User: The target is an ADF-H domain-containing protein from Paramecium, or one domain of it: MNVGTHVSDDCVTEFNKLKLGKQYRYLTFKLNNETNEIVVDHVGERDSSYAEFVSRLQNESRYAVYDYHAQTDDVPPRQVEKLVFIFWSPDANQPVKQKMQYAAAKEALKKKLSGFSKEIQANDPSEVEEAEMRKLVLN

The starting design is a 72-residue minibinder: YSDNSRYYPEYRRFFRQFIKNYRRYRRTGRLDFEFDFDDEDDNINYDELDKYDTPEALRFLRHFLRAYFRAA

What does the site look like?

Advisor: It centres on the target's helical stretch from Val96 to Glu107. The binder's first helix lays Tyr11, Phe14, Phe15 and Phe18 against it, around target Met100, and its third helix adds Leu58, Leu61, Leu65 and Phe69. To one side, binder Arg62 and Arg66 pair with acidic target residues; to the other, binder Tyr8 and Glu10 meet the target's N-terminal loop. All structures and outcomes here are computational estimates, with no measurement behind them.

User: What does L65M do?

Advisor: The modelled interaction gets much stronger, and this mutant becomes the incumbent, the design that further swaps build on. In the binder's third helix, Leu65 rests against target Ala103 and Gln121. Methionine keeps both and also reaches target Phe87, so its longer, flexible chain probably fills this hydrophobic space better.

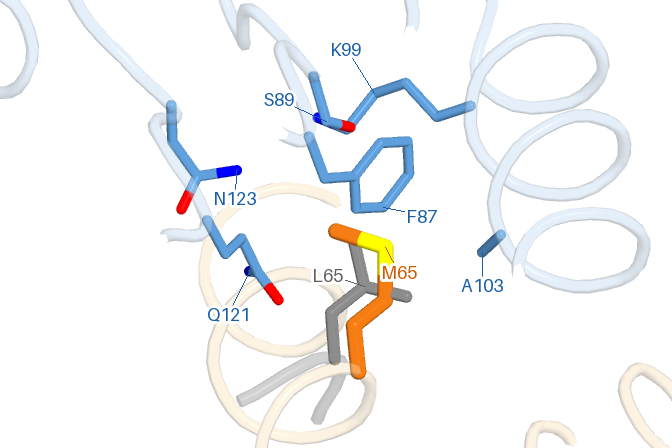
L65M near target Phe87, Ala103 and Gln121, with the old side chain gray, the new one orange and target residues blue. In every panel, a dashed line is a polar contact in that particular model; the text counts only contacts that most of the models share.

User: How does P9Y/M65Q compare?

Advisor: It ranks far lower than the incumbent. Binder Pro9 only grazes target Gly4, while tyrosine makes a backbone hydrogen bond with target Val3. Binder Gln65 hydrogen-bonds to target Gln121 but loses Phe87. A polar amide in a hydrophobic spot is a plausible cost, though the two swaps are not separated.

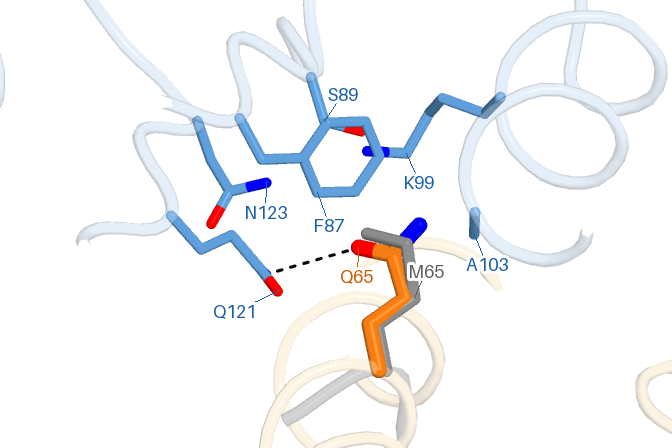
M65Q beside target Phe87, Ala103 and Gln121.

User: And L61W?

Advisor: The calculation strongly disfavors it. Binder Leu61 lies against Lys99 and Met100 on the target's central helix. Tryptophan cannot be placed reliably, so its contacts are unknown, but the double ring may be too bulky here.

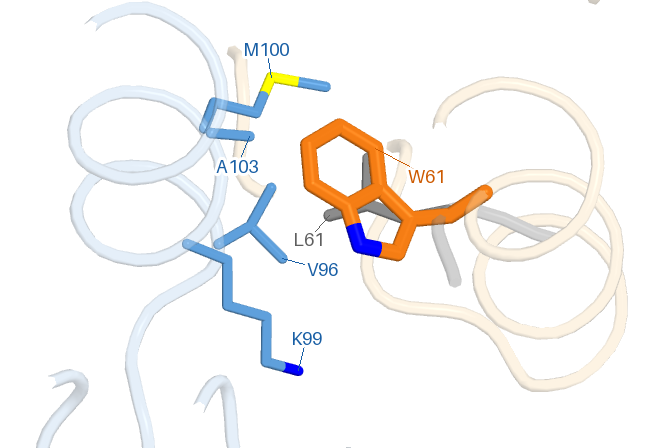
L61W with target Val96, Lys99, Met100 and Ala103.

User: What happens with F18I?

Advisor: The modelled interaction gets much weaker. Both side chains touch target Met100, but with isoleucine the binder shifts. Its Asp53 and Leu58 leave target Val96, and its Tyr11 leaves Met100, although new hydrogen bonds form elsewhere. The broad ring may help set how the binder sits.

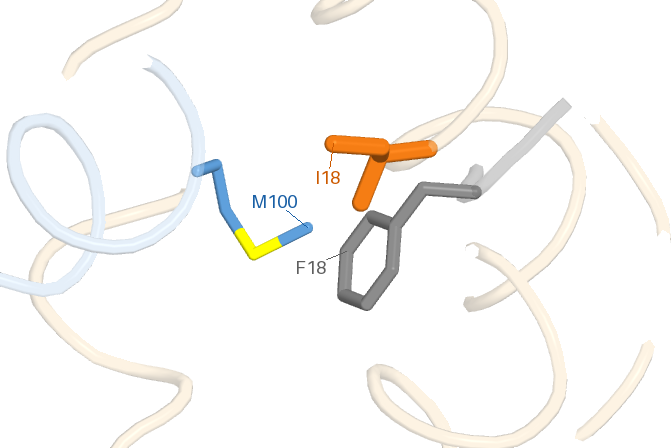
F18I next to target Met100.

User: What about F15A/R66L?

Advisor: The ranking hardly moves, and the incumbent stays. Binder Ala15 gives up most of phenylalanine's contact with target Met100. Binder Leu66 still leans on target Gln121 but lacks arginine's hydrogen bonds and its salt bridge to target Glu127. The contacts do not explain why these losses are tolerated.

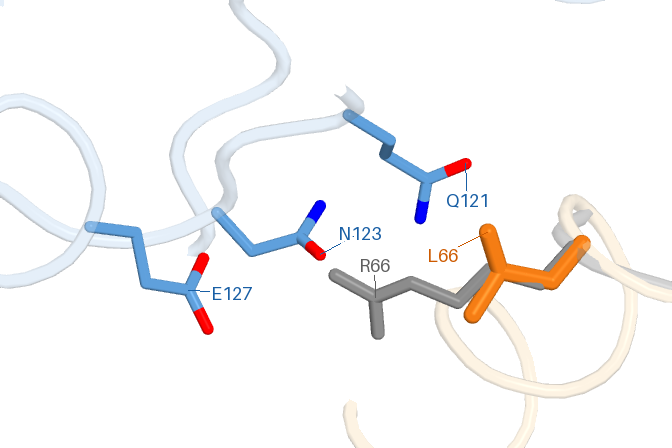
R66L with target Gln121, Asn123 and Glu127.

User: How does L49V fare?

Advisor: It ranks higher and joins Met65 in the incumbent. In the binder's second helix, Leu49 contacts target Lys97, whereas valine contacts both Lys97 and Met100. Its compact, branched shape seems to suit the edge of the hydrophobic cluster around that methionine.

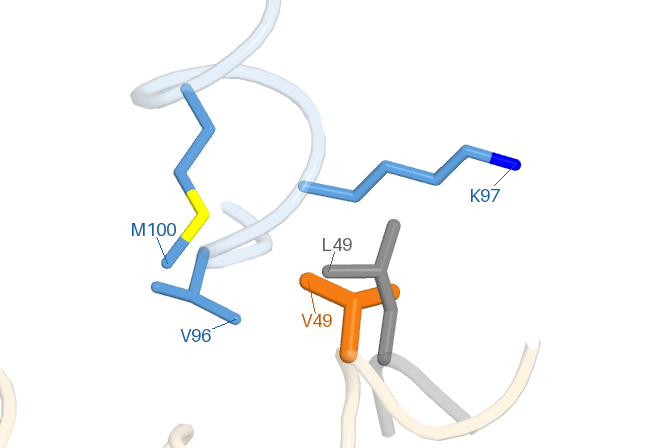
L49V near target Val96, Lys97 and Met100.

User: What comes of M65D/R66N?

Advisor: This mutant is heavily disfavored by the calculation. Binder Asp65 forms a salt bridge with target Lys106 but abandons Phe87 and Ala103. Binder Asn66 only brushes target Gln121 and has no bridge to Glu127, and binder Phe69 also slips off Phe87. One new charge pair apparently cannot repay the lost packing, though either swap may contribute.

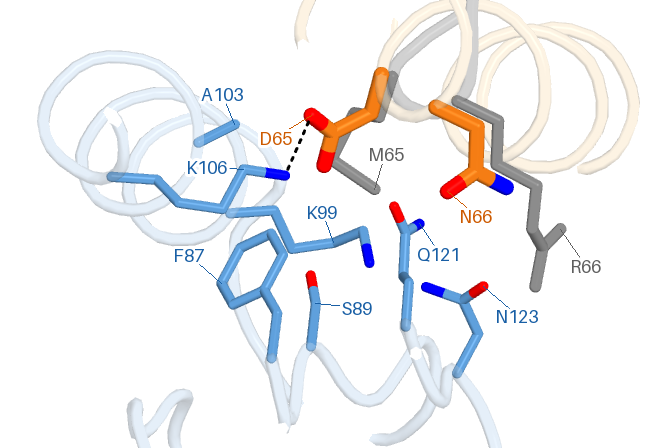
M65D/R66N with target Phe87, Ala103, Lys106 and Gln121.

User: And F14Y?

Advisor: It ranks far lower. Either ring at binder position 14 covers target Met100, Ala103 and Ala104, but with tyrosine, binder Met65 and Phe69 both lose target Phe87. The added hydroxyl probably fits poorly against this nonpolar surface and disturbs its neighbours.

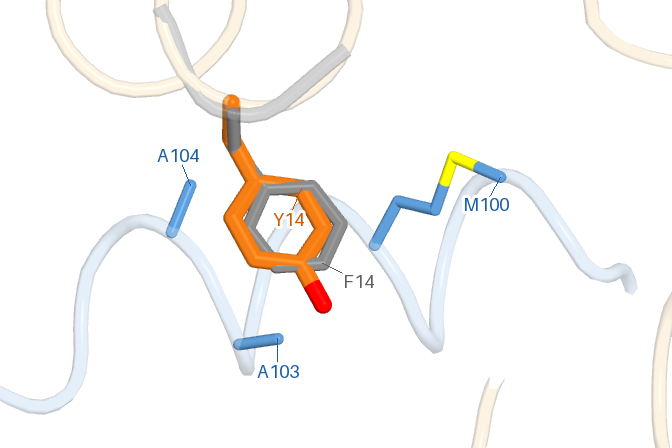
F14Y against target Met100, Ala103 and Ala104.

User: What does Y8S do?

Advisor: The modelled interaction is essentially unchanged, so the swap is not kept. Binder Tyr8, in a loop, touches target Asn36 and hydrogen-bonds to the backbone of target Glu34. Serine trades these for a backbone hydrogen bond with target Met1, suggesting that this edge allows several arrangements.

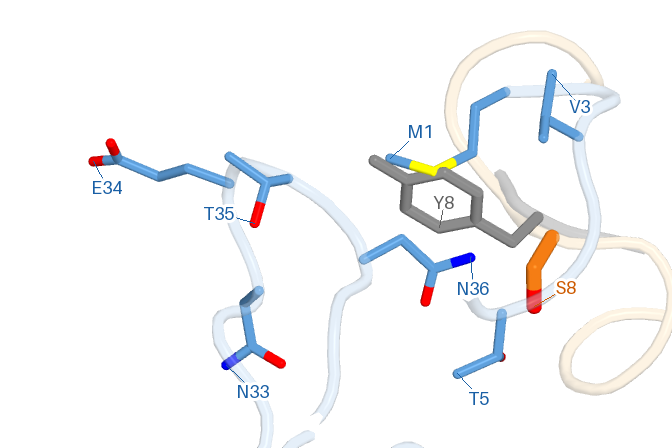
Y8S near target Met1, Glu34 and Asn36.

User: How about P9W/M65P?

Advisor: The modelled interaction weakens sharply. Binder Trp9 replaces proline's packing on target Val3 with a backbone hydrogen bond, and touches target Asn2. Binder Pro65 retains only target Ala103, while neighbouring Arg66 loses packing on target Gln121 and its bridge to Glu127. Proline lacks a backbone NH and may distort the third helix, though its effect is not isolated.

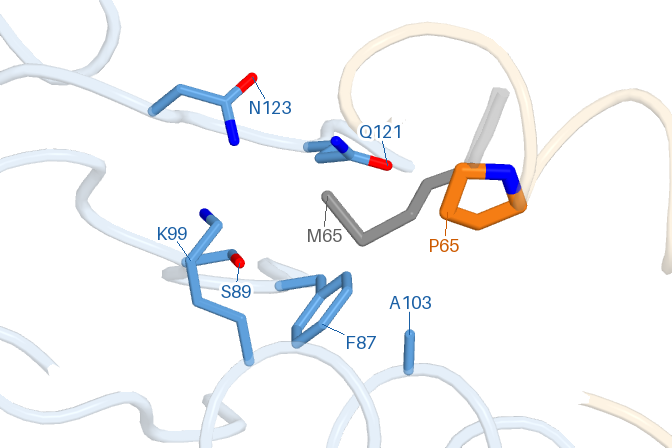
M65P with target Phe87, Ala103 and Gln121.

User: Where does R6I/F69M land?

Advisor: It ranks below the incumbent. Binder position 6 has no lasting target contact with either side chain. Binder Phe69 spans target Phe87, Ala103 and Lys106, but methionine keeps only Lys106, and binder Met65 loses Phe87 too. That thinner packing is the likelier cause, despite new polar contacts near the binder's N-terminus.

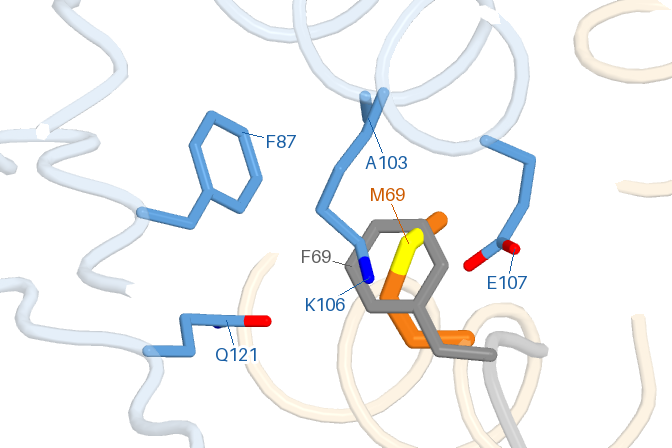
F69M beside target Phe87, Ala103 and Lys106.

User: What is the effect of L58Q?

Advisor: The calculation disfavors it. Binder Leu58 sits against target Val96 and Lys99. Glutamine still touches Val96 and hydrogen-bonds to Lys99 and the backbone of target Gln94. Those bonds compete with water, so they may be worth less than leucine's contact with the lysine's hydrocarbon stem.

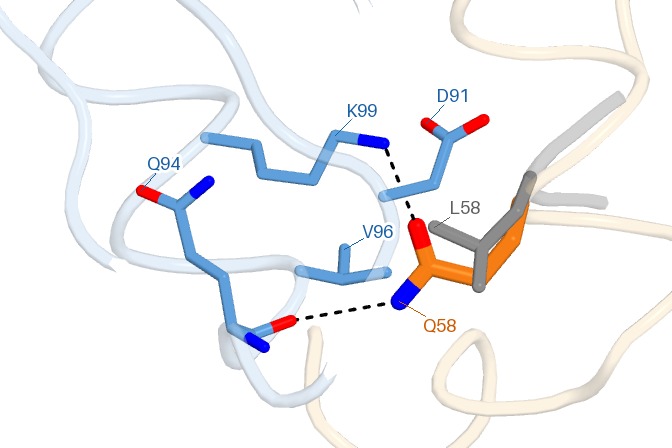
L58Q with target Gln94, Val96 and Lys99.

User: And N4D?

Advisor: It ranks about level, leaving the incumbent in place. Binder Asn4, in a loop, scarcely reaches target Met1, and aspartate finds no steady partner. The new charge appears too far from the site to matter.

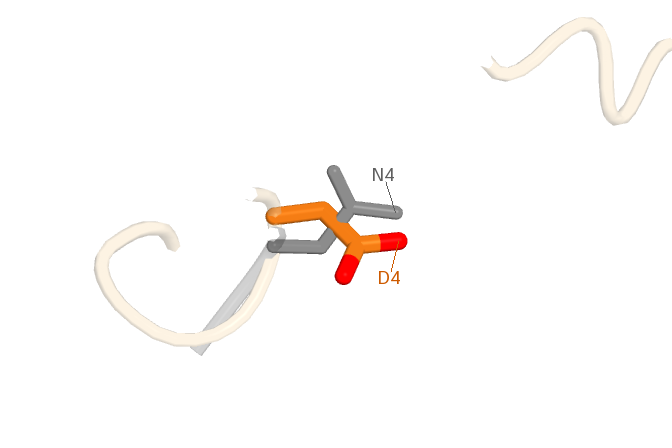
N4D, with no target residue near enough to draw.

User: What happens with Y8L?

Advisor: The calculation has no real preference, so binder Tyr8 stays. Leucine loses the hydrogen bond to target Glu34 but rests on target Gly4, Thr5 and Asn36. As with serine, different contacts seem to serve equally well.

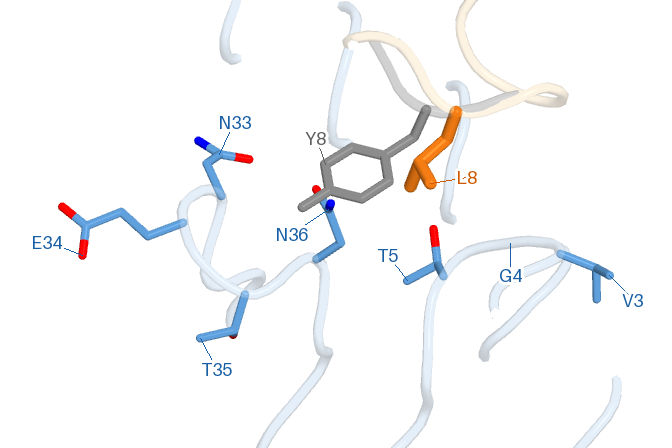
Y8L near target Gly4, Thr5, Glu34 and Asn36.

User: How does Y7L/Y8R compare?

Advisor: It roughly ties with the incumbent and is not carried forward. Binder position 7 goes from skimming target Met1 and Lys97 to skimming Asn2. Binder Arg8 lies against target Thr5 and Asn36, without the bond to Glu34. Even a charge appears acceptable in this loop.

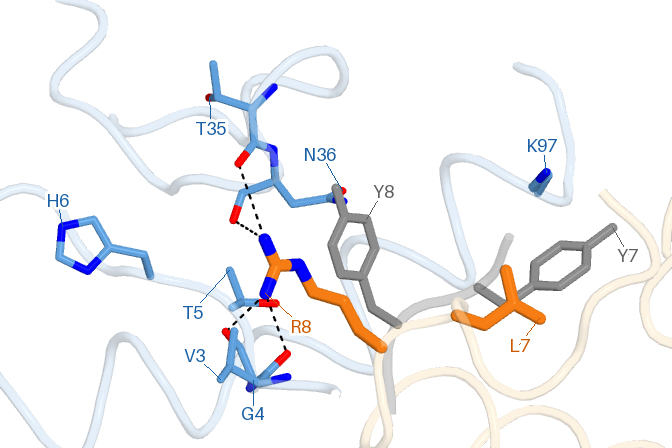
Y7L/Y8R with target Thr5, Asn36 and Lys97.

User: What about Y11F/A72Q?

Advisor: The modelled interaction gets stronger, and both swaps enter the incumbent. Binder Phe11 keeps tyrosine's contacts with target Met100 and Gln101. Binder Gln72 just reaches target Glu107, where alanine has no steady contact. Elsewhere, binder Arg12 gains hydrogen bonds to target Met1 and Asn2, and binder Arg62 a salt bridge to target Asp124. Dropping the hydroxyl may suit the nonpolar patch, but neither swap can be credited alone.

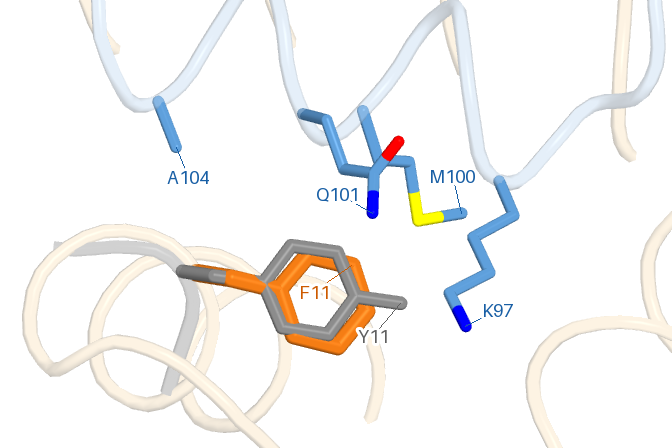
Y11F beside target Lys97, Met100, Gln101 and Ala104.

User: What does Y7I/Q72K do?

Advisor: It ranks lower, and the incumbent stands. Binder Ile7 exchanges faint contacts with target Met1 and Lys97 for one with Asn2, and binder Lys72 loses the slight touch on target Glu107. Binder Ser5, Tyr8 and Arg12 all lose contacts with target Met1. A looser hold on that terminus may explain the drop, though each swap's share is unknown.

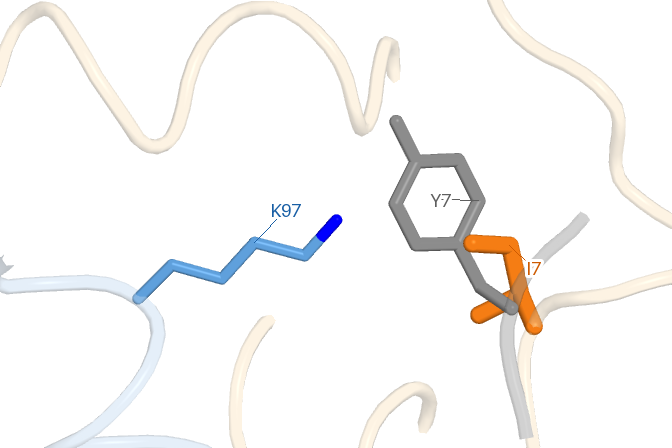
Y7I near target Lys97.

User: Which design ranks highest overall?

Advisor: The Y11F/L49V/M65-containing mutant with Gln72, which is Y11F/L49V/L65M/A72Q relative to the start. It ranks far above that start, and its interface is predicted with confidence.

Its sequence is: YSDNSRYYPEFRRFFRQFIKNYRRYRRTGRLDFEFDFDDEDDNINYDEVDKYDTPEALRFLRHFMRAYFRAQ

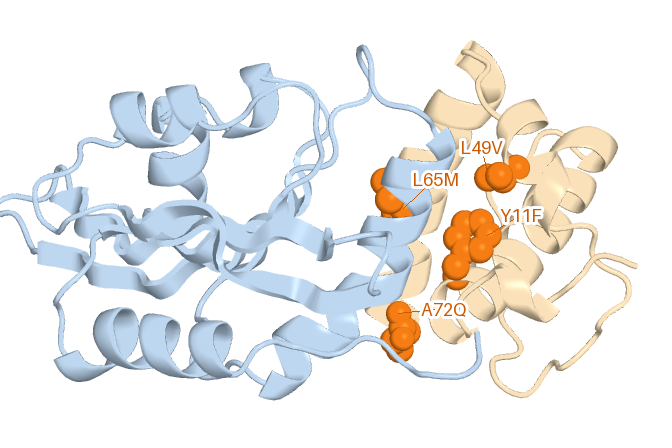
The final complex, with the target pale blue, the binder pale orange and side chains that differ from the start as orange spheres.

User: What does this target want from a binder?

Advisor: The predictions favor closely fitted nonpolar side chains on two adjoining patches. Around target Val96, Lys99 and Met100, they favor phenylalanine at binder positions 14 and 18, valine at 49 and leucine at 58 and 61. Binder Phe11 also lies here, though it is favored only in combination with Gln72. At target Phe87 and Ala103, they favor a long, flexible methionine at binder position 65 and probably an aromatic ring at 69.

Polar contacts line the rim, where binder Glu10 and Arg12 meet the target's N-terminal loop and binder Arg62 and Arg66 meet its acidic residues. The calculation accepts varied side chains at binder position 8, aspartate at 4, and the joint loss of Phe15 and Arg66.

It disfavors a hydroxyl at binder position 14, isoleucine at 18, an amide at 58 and a bulky ring at 61, along with mutants carrying a polar residue or proline at 65. In these models, a new hydrogen bond or salt bridge seldom makes up for lost packing in the core.